Nanobody edits against a bacterial HicA family toxin

The target was a HicA family toxin from a bacterial type II toxin-antitoxin system.

Target sequence: MDGTEFIWRVKRYARKTGQKCRYNPRHGKGSHGRLHLGDRLTTVPRKEIGKGLLAAMLKDLGIDKEEF

Starting nanobody, numbered sequentially along the chain: DVQLVESGGGLVNPGGSLRLSCAASGRTISDLVNGWFRQAPGKEREFVVAITSTGFTIDAVSLEGRFTISRDNAKNTVYLQINSLRPEDTAVYYCASEDADRLVLPEEEEYYKYWGQGTLVTVSS

The predicted pose of the binder on its target:
Amino acid sequence: MDGTEFIWRVKRYARKTGQKCRYNPRHGKGSHGRLHLGDRLTTVPRKEIGKGLLAAMLKDLGIDKEEF
Amino acid sequence: DVQLVESGGGLVNPGGSLRLSCAASGRTISDLVNGWFRQAPGKEREFVVAITSTGFTIDAVSLEGRFTISRDNAKNTVYLQINSLRPEDTAVYYCASEDADRLVLPEEEEYYKYWGQGTLVTVSS
Repeated sequence: MDGTEFIWRVKRYARKTGQKCRYNPRHGKGSHGRLHLGDRLTTVPRKEIGKGLLAAMLKDLGIDKEEF
Repeated sequence: DVQLVESGGGLVNPGGSLRLSCAASGRTISDLVNGWFRQAPGKEREFVVAITSTGFTIDAVSLEGRFTISRDNAKNTVYLQINSLRPEDTAVYYCASEDADRLVLPEEEEYYKYWGQGTLVTVSS
């Protein structure tokens, strides 16, 4: 799963759960952006997201892995 | 460079269905994010639906799931299925695309580099 797909999945989750979702890209090349879900946030890499990092990002956002 | 050509627009009755096509050339659609936008008379262009290179889709909430994007990689073509057509769906529909690794906000039209000419859908009242 890459960063764009992760952002899209979180936006879909936000719609299902009635939460606000906003993405802030960083300035400059290759920068990681920040994805906000309600009052929570996580940093999103632009490249492949491994299973360990994915689990940490979902935990940051308070997303139930089984509902993602 | 990517070239996009829309087709399938026309006059339809309310409650009907229509499928639009967007034939791509120059690049394989499996490497792209593809989206559909529309512009009704006197309004700004708005996001309809998009599909990632991996097959994930997201749609505009206001459209109530009546719009479905799909693709046929063998034909290098993206589709928009429009169901339960309403007069307010009358608009010029645009196909758009961008590199999967460059596009992050699929609902924002400024992120798409490549655009088709548009195809007109008219829903009679």

All structures and binding effects described here came from computation, and none was measured.

Trial 1. A50→M + V104→R ranked worse than the starting nanobody. The first edit lengthened a small side chain in CDR2, and the second replaced a compact hydrophobic group in CDR3 with a long, positively charged one. Neither design could be placed reliably on the target, so there were no trustworthy contacts to explain the result or to divide it between the edits. The starting design remained the parent sequence.

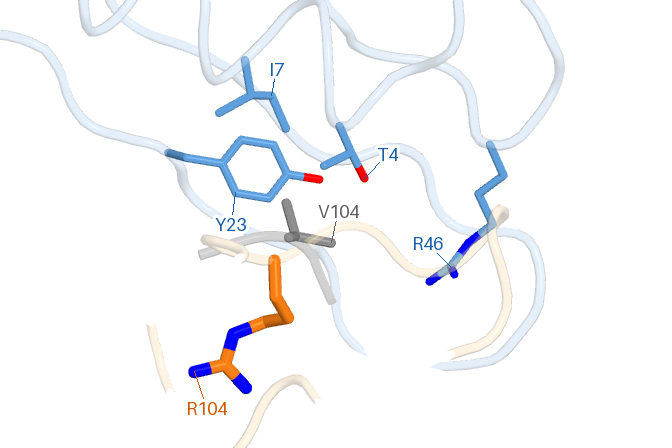
Binder edit V104→R with target T4, I7, Y23 and R46, showing the old side chain in gray, the new one in orange and the target's residues in blue. The close-ups each come from a single predicted structure, whose polar contacts are dashed; the discussion ignores those that don't recur across predictions.

Trial 2. With I51→L + L105→F, predicted affinity decreased. The CDR2 edit moved a branch point without changing the size of the side chain, while the CDR3 edit introduced a larger, flat aromatic ring. The binding mode was uncertain both before and after, which left the cause unknown. Both edits were dropped.

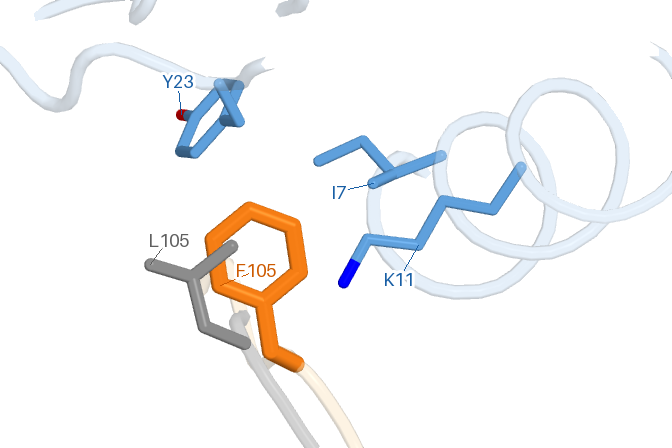
Binder edit L105→F with target I7, K11 and Y23.

Trial 3. L103→R left the ranking about the same. Exchanging a hydrophobic CDR3 residue for a charged one is a substantial chemical change, but the models settled on no dependable placement for either version. The tie therefore said little about what this position would prefer in a well-formed interface, and L103 stayed.

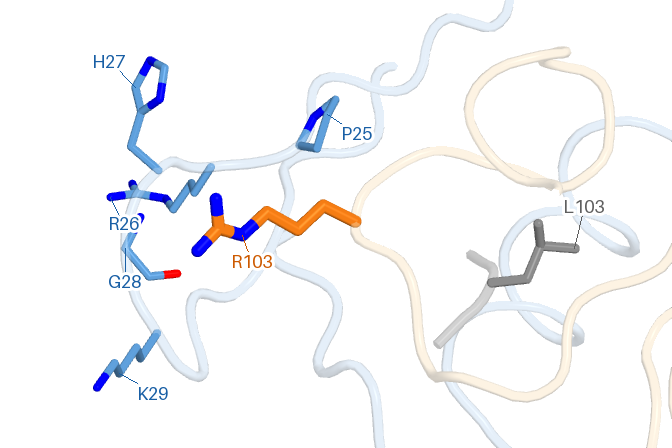
Binder edit L103→R with target P25, R26, H27, G28 and K29, the old binder laid onto the new pose.

Trial 4. T52→S increased predicted affinity. Where the parent sequence had lacked a reliable binding mode, the variant had a defined one, with S52 in CDR2 resting against W8 on the target's N-terminal helix. Serine keeps the hydroxyl of threonine but lacks its methyl group. A plausible reading was that the smaller side chain left room for the broad indole ring of W8 to settle against the nanobody. This variant became the parent sequence.

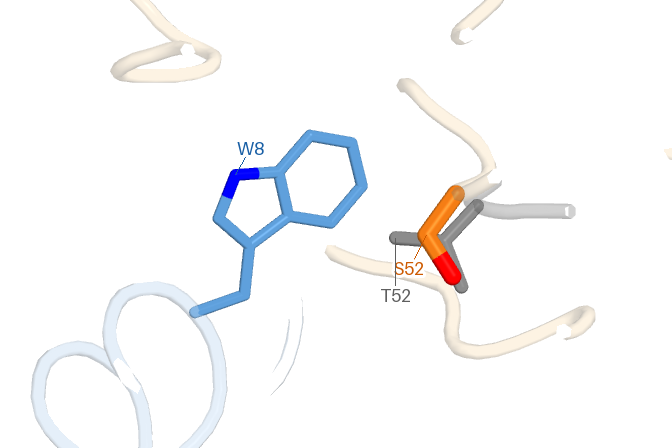
Binder edit T52→S with target W8.

Trial 5. After F56→N, the design ranked far worse. In the parent sequence, this CDR2 phenylalanine lay against E5, W8, R9 and R12 on the target helix. An aromatic ring suits such a site because it can cover both a tryptophan and the nonpolar stems of charged side chains. With the short, polar asparagine, the nanobody could no longer be positioned with confidence, suggesting that the ring was an important anchor. F56 was retained.

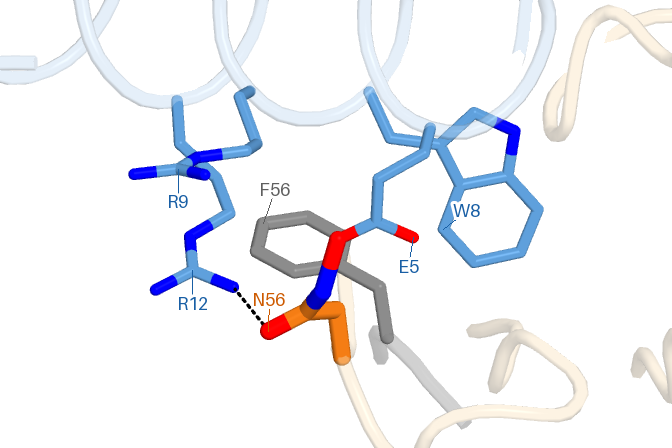
Binder edit F56→N with target E5, W8, R9 and R12.

Trial 6. A50→W caused a large decrease in predicted affinity. The methyl group of A50 in CDR2 had been in contact with target W8, and the tryptophan variant had no dependable binding mode. The new ring probably demanded space that the target's own tryptophan occupied. The loss with methionine in trial 1 was compatible with a size limit here, although that trial had included a second edit. Alanine was kept.

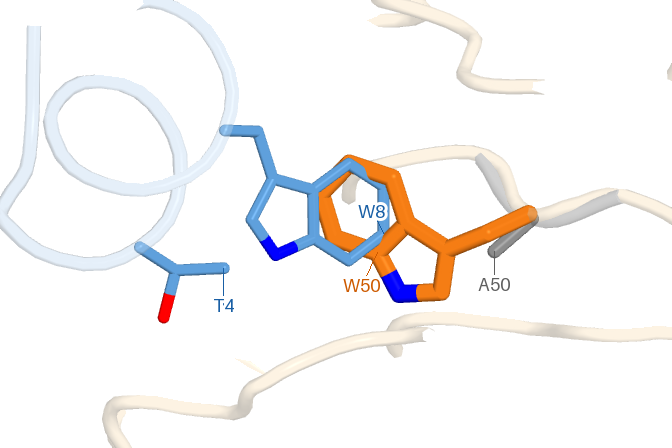
Binder edit A50→W with target T4 and W8, the variant laid onto the earlier design's pose.

Trial 7. The D59→Q variant ranked worse. D59 in CDR2 had engaged R15 of the target helix through both a backbone hydrogen bond and a side-chain salt bridge. Glutamine preserved the backbone bond, but its neutral amide could not form the salt bridge. The loss of that charge pairing was the likely cost, and the parent sequence kept its aspartate.

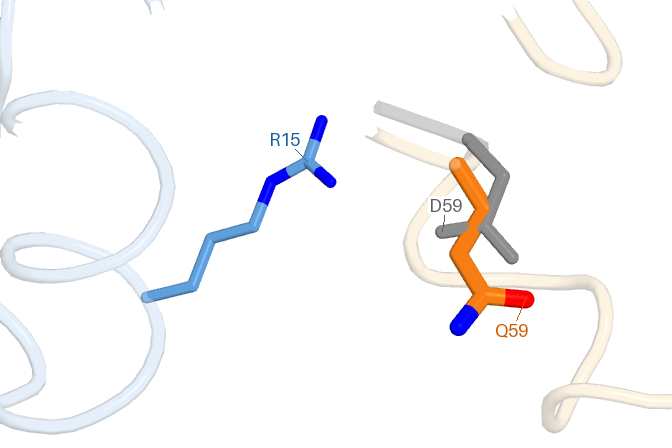
Binder edit D59→Q with target R15.

Trial 8. Predicted affinity decreased with Y111→N. The CDR3 tyrosine had only grazed Y23 and P25 on a target strand, and asparagine made no persistent contact. Other parts of CDR3 also changed: binder L103 gained contact with target T4, but binder D101 lost its backbone hydrogen bond to target R46, and binder P106 no longer met target K11. The tyrosine may thus have mattered more for supporting the loop than for its own light contacts. The edit was not kept.

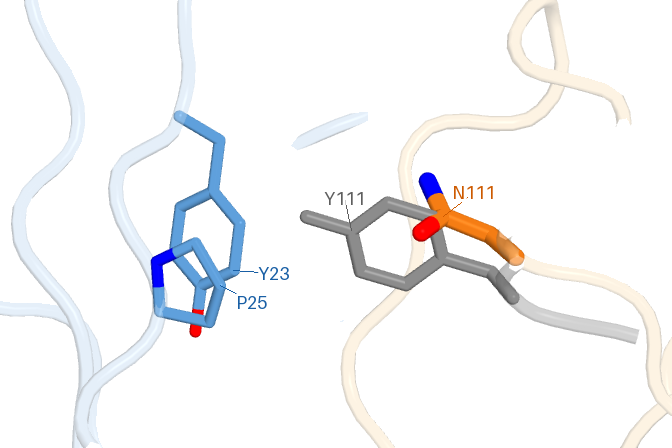
Binder edit Y111→N with target Y23 and P25.

Trial 9. P106→M ranked far worse than the parent sequence. P106 in CDR3 had nestled against W8 and K11 of the target helix, whereas the methionine variant could not be placed reliably. Proline offers a compact nonpolar ring and also restricts the backbone. Methionine is nonpolar too, but long and flexible, so hydrophobic character alone appeared insufficient here. The parent sequence was unchanged.

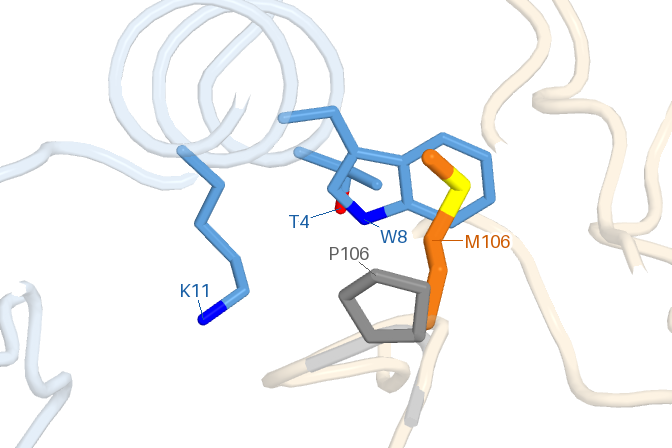
Binder edit P106→M with target T4, W8 and K11, the variant laid onto the earlier design's pose.

Trial 10. P106→S sharply decreased predicted affinity. The proline's contacts with target W8 and K11 again gave way to an uncertain binding mode. Since a small polar residue and a long nonpolar one both fared badly, excess bulk could not be the common explanation. More likely, the site depended on the shape of the proline ring, its restraint of CDR3, or both. P106 stayed.

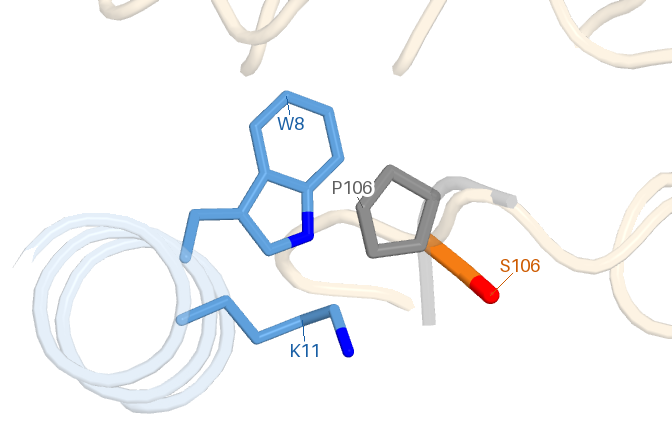
Binder edit P106→S with target W8 and K11.

Trial 11. L103→I produced a large increase in predicted affinity. In CDR3, leucine had contacted target G3, I7, Y23, V44 and R46. Isoleucine gave up V44, kept the others and reached G30 in a target loop, forming a hydrogen bond between the two backbones. Binder R102 also gained contact with G30 and a hydrogen bond to the backbone of target K29, while binder E110 came to lie against K29. In CDR2, I58 lost contact with target R15. Isoleucine is the same size as leucine but branches closer to the backbone, which may have favored a CDR3 shape able to engage the K29–G30 loop while still covering the hydrophobic patch. The edit joined S52 in the parent sequence.

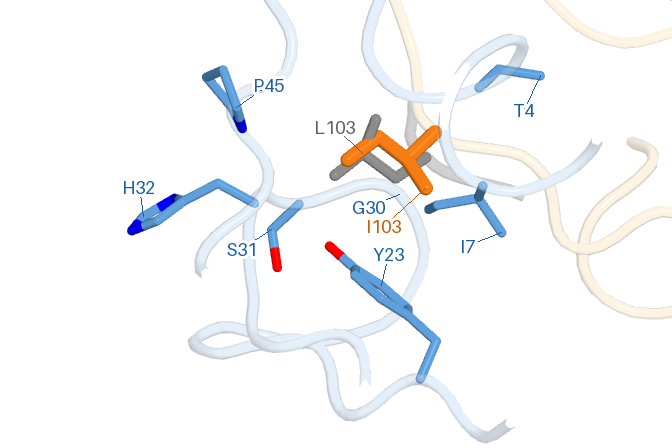
Binder edit L103→I with target T4, I7, Y23, G30, S31, H32 and P45.

Trial 12. With T54→I, the design ranked far worse. T54 in CDR2 had formed a hydrogen bond with E5 on the target helix. Isoleucine still touched E5 but had no hydroxyl to offer. Although both residues branch near the backbone, the edit put a nonpolar group beside a carboxylate and removed a bonding partner, which probably accounted for the loss. Threonine was retained.

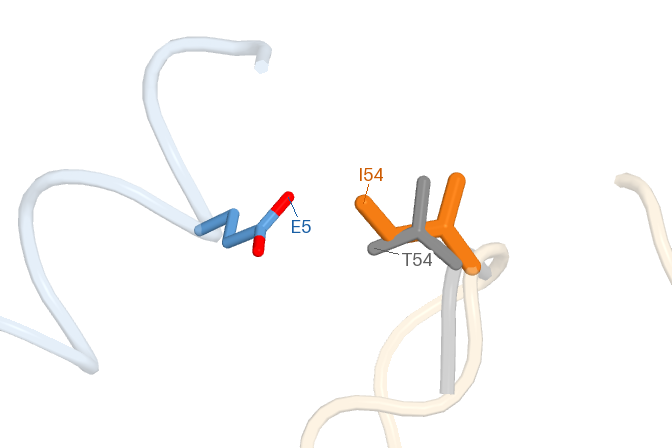
Binder edit T54→I with target E5.

Trial 13. Predicted affinity decreased steeply after R102→G. This CDR3 arginine had hydrogen-bonded to the backbone of target K29 and lain against G30, although it also brought a positive charge close to target R46. Glycine removed that potential repulsion but kept only the backbone hydrogen bond to target T4. Binder I103 also lost its contact and backbone bond with G30, and binder E110 lost its contact with K29. The arginine's hold on the target loop seemed to outweigh its electrostatic cost, and the flexibility of glycine may have loosened CDR3 further. R102 remained.

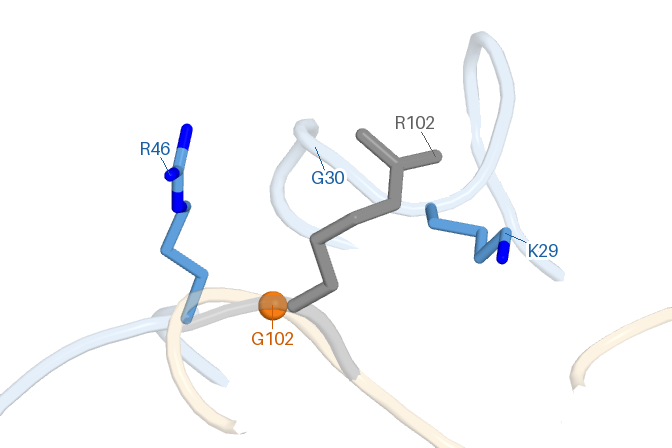
Binder edit R102→G with target K29, G30 and R46.

Trial 14. S52→T + E98→S ranked far worse. Restoring threonine in CDR2 removed the contact that S52 had made with target W8, while position 98 in CDR3 had no lasting target contact in either form. Binder R102 lost its interactions with target K29 and G30, and binder I103 lost its backbone bond to G30. The result agreed with the preference for serine in trial 4, but E98→S could also have disturbed CDR3 indirectly, so the loss could not be assigned to either edit alone. Neither was carried forward.

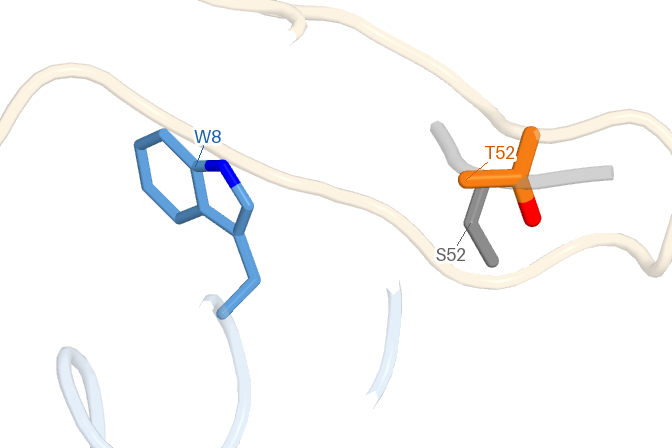
Binder edit S52→T with target W8.

Trial 15. A100→D greatly decreased predicted affinity. A100 in CDR3 had made only slight contact with target D2, just before the helix, and the aspartate variant had no well-defined placement. Repulsion between the new carboxylate and D2 was a reasonable explanation, though a larger, charged side chain might also have altered the loop's shape. The edit was discarded.

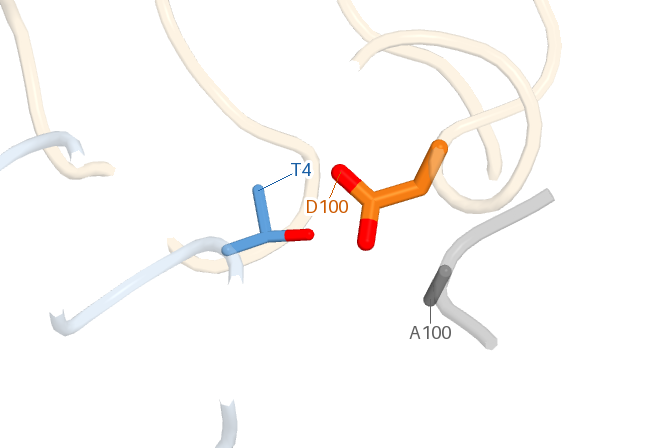
Binder edit A100→D with target T4.

Trial 16. The pair I58→F + K113→D ranked better. In CDR2, I58 had touched only target W8, whereas F58 extended along the helix to K11, R12 and R15 as well. A phenyl ring is well suited to lying against a tryptophan and the long side chains of basic residues. Position 113 in CDR3 had no sustained target contact before or after, though the charge reversal could have helped at a distance against this basic surface. Binder R102 was also no longer close to the like charge of target R46. The wider reach of F58 was the most visible explanation, but neither edit was tested alone. Both entered the parent sequence.

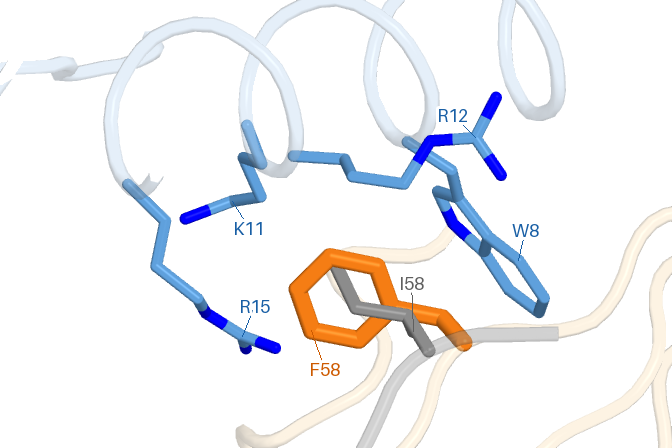
Binder edit I58→F with target W8, K11, R12 and R15.

Trial 17. E107→Q left predicted affinity essentially unchanged. The CDR3 glutamate had formed a salt bridge with K11 on the target helix, and the neutral glutamine only brushed that lysine. Unlike the pairing of binder D59 with target R15, this bridge seemed to contribute little overall. The contacts did not explain the difference, although a salt bridge can gain little more than it costs to strip water from the charges. The parent sequence kept E107.

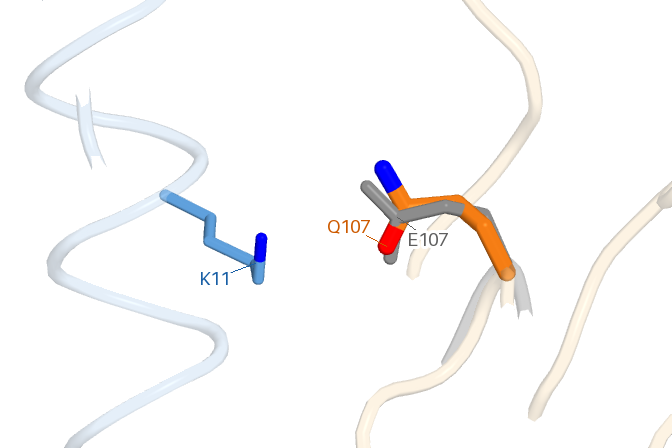
Binder edit E107→Q with target K11.

Trial 18. F56→H ranked far worse. Histidine touched target E5 and formed a hydrogen bond with it, but gave up the phenylalanine's contacts with W8, R9 and R12. Binder T54 lost its own hydrogen bond to E5, and in CDR3, R102 lost its backbone bond to target T4 while I103 lost contact with target I7. Together with the asparagine in trial 5, this suggested that CDR2 position 56 needed a broad nonpolar face, for which a smaller polar ring and a new hydrogen bond were a poor exchange. F56 was kept.

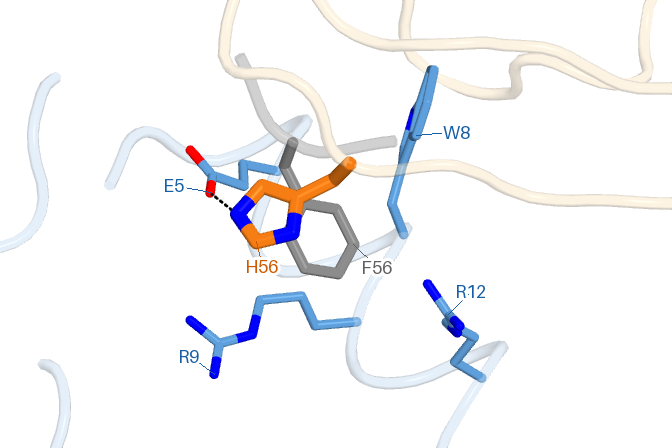
Binder edit F56→H with target E5, W8, R9 and R12.

The best design overall came from trial 16 and carried T52→S + I58→F + L103→I + K113→D. It ranked far better than the starting nanobody, and its interface was predicted with confidence.

Final nanobody: DVQLVESGGGLVNPGGSLRLSCAASGRTISDLVNGWFRQAPGKEREFVVAISSTGFTFDAVSLEGRFTISRDNAKNTVYLQINSLRPEDTAVYYCASEDADRIVLPEEEEYYDYWGQGTLVTVSS

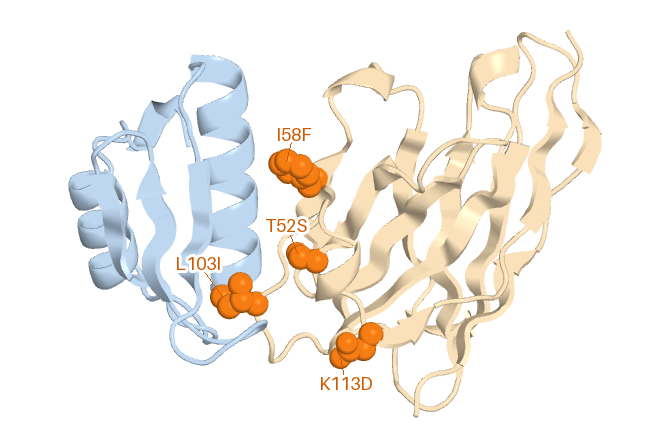
The whole final complex, with the target in pale blue, the binder in pale orange and the side chains that differ from the start as orange spheres.

For this target, the predictions favored a close fit around W8 on the helix, which was met by binder V33, A50, S52, F56, F58 and P106, with a backbone hydrogen bond from V104. They favored small side chains at 50 and 52, proline at 106 and phenylalanine at 56, and probably at 58 too. Along the same helix, the preferred polar partners were a hydroxyl at binder position 54 for target E5 and a carboxylate at 59 for target R15. The charge at binder position 107 appeared dispensable.

On the neighboring surface, the predictions favored isoleucine at binder position 103 against target I7 and Y23, and arginine at 102 to hold the K29–G30 loop. Tyrosine was preferred to asparagine at 111, and in the final model it lay against target K29. The changes to avoid, by these predictions, were added bulk at 50, polar replacements for F56, loss of the P106 ring or the R102 side chain, removal of the polar partners for target E5 and R15, and an acidic residue at 100 near target D2.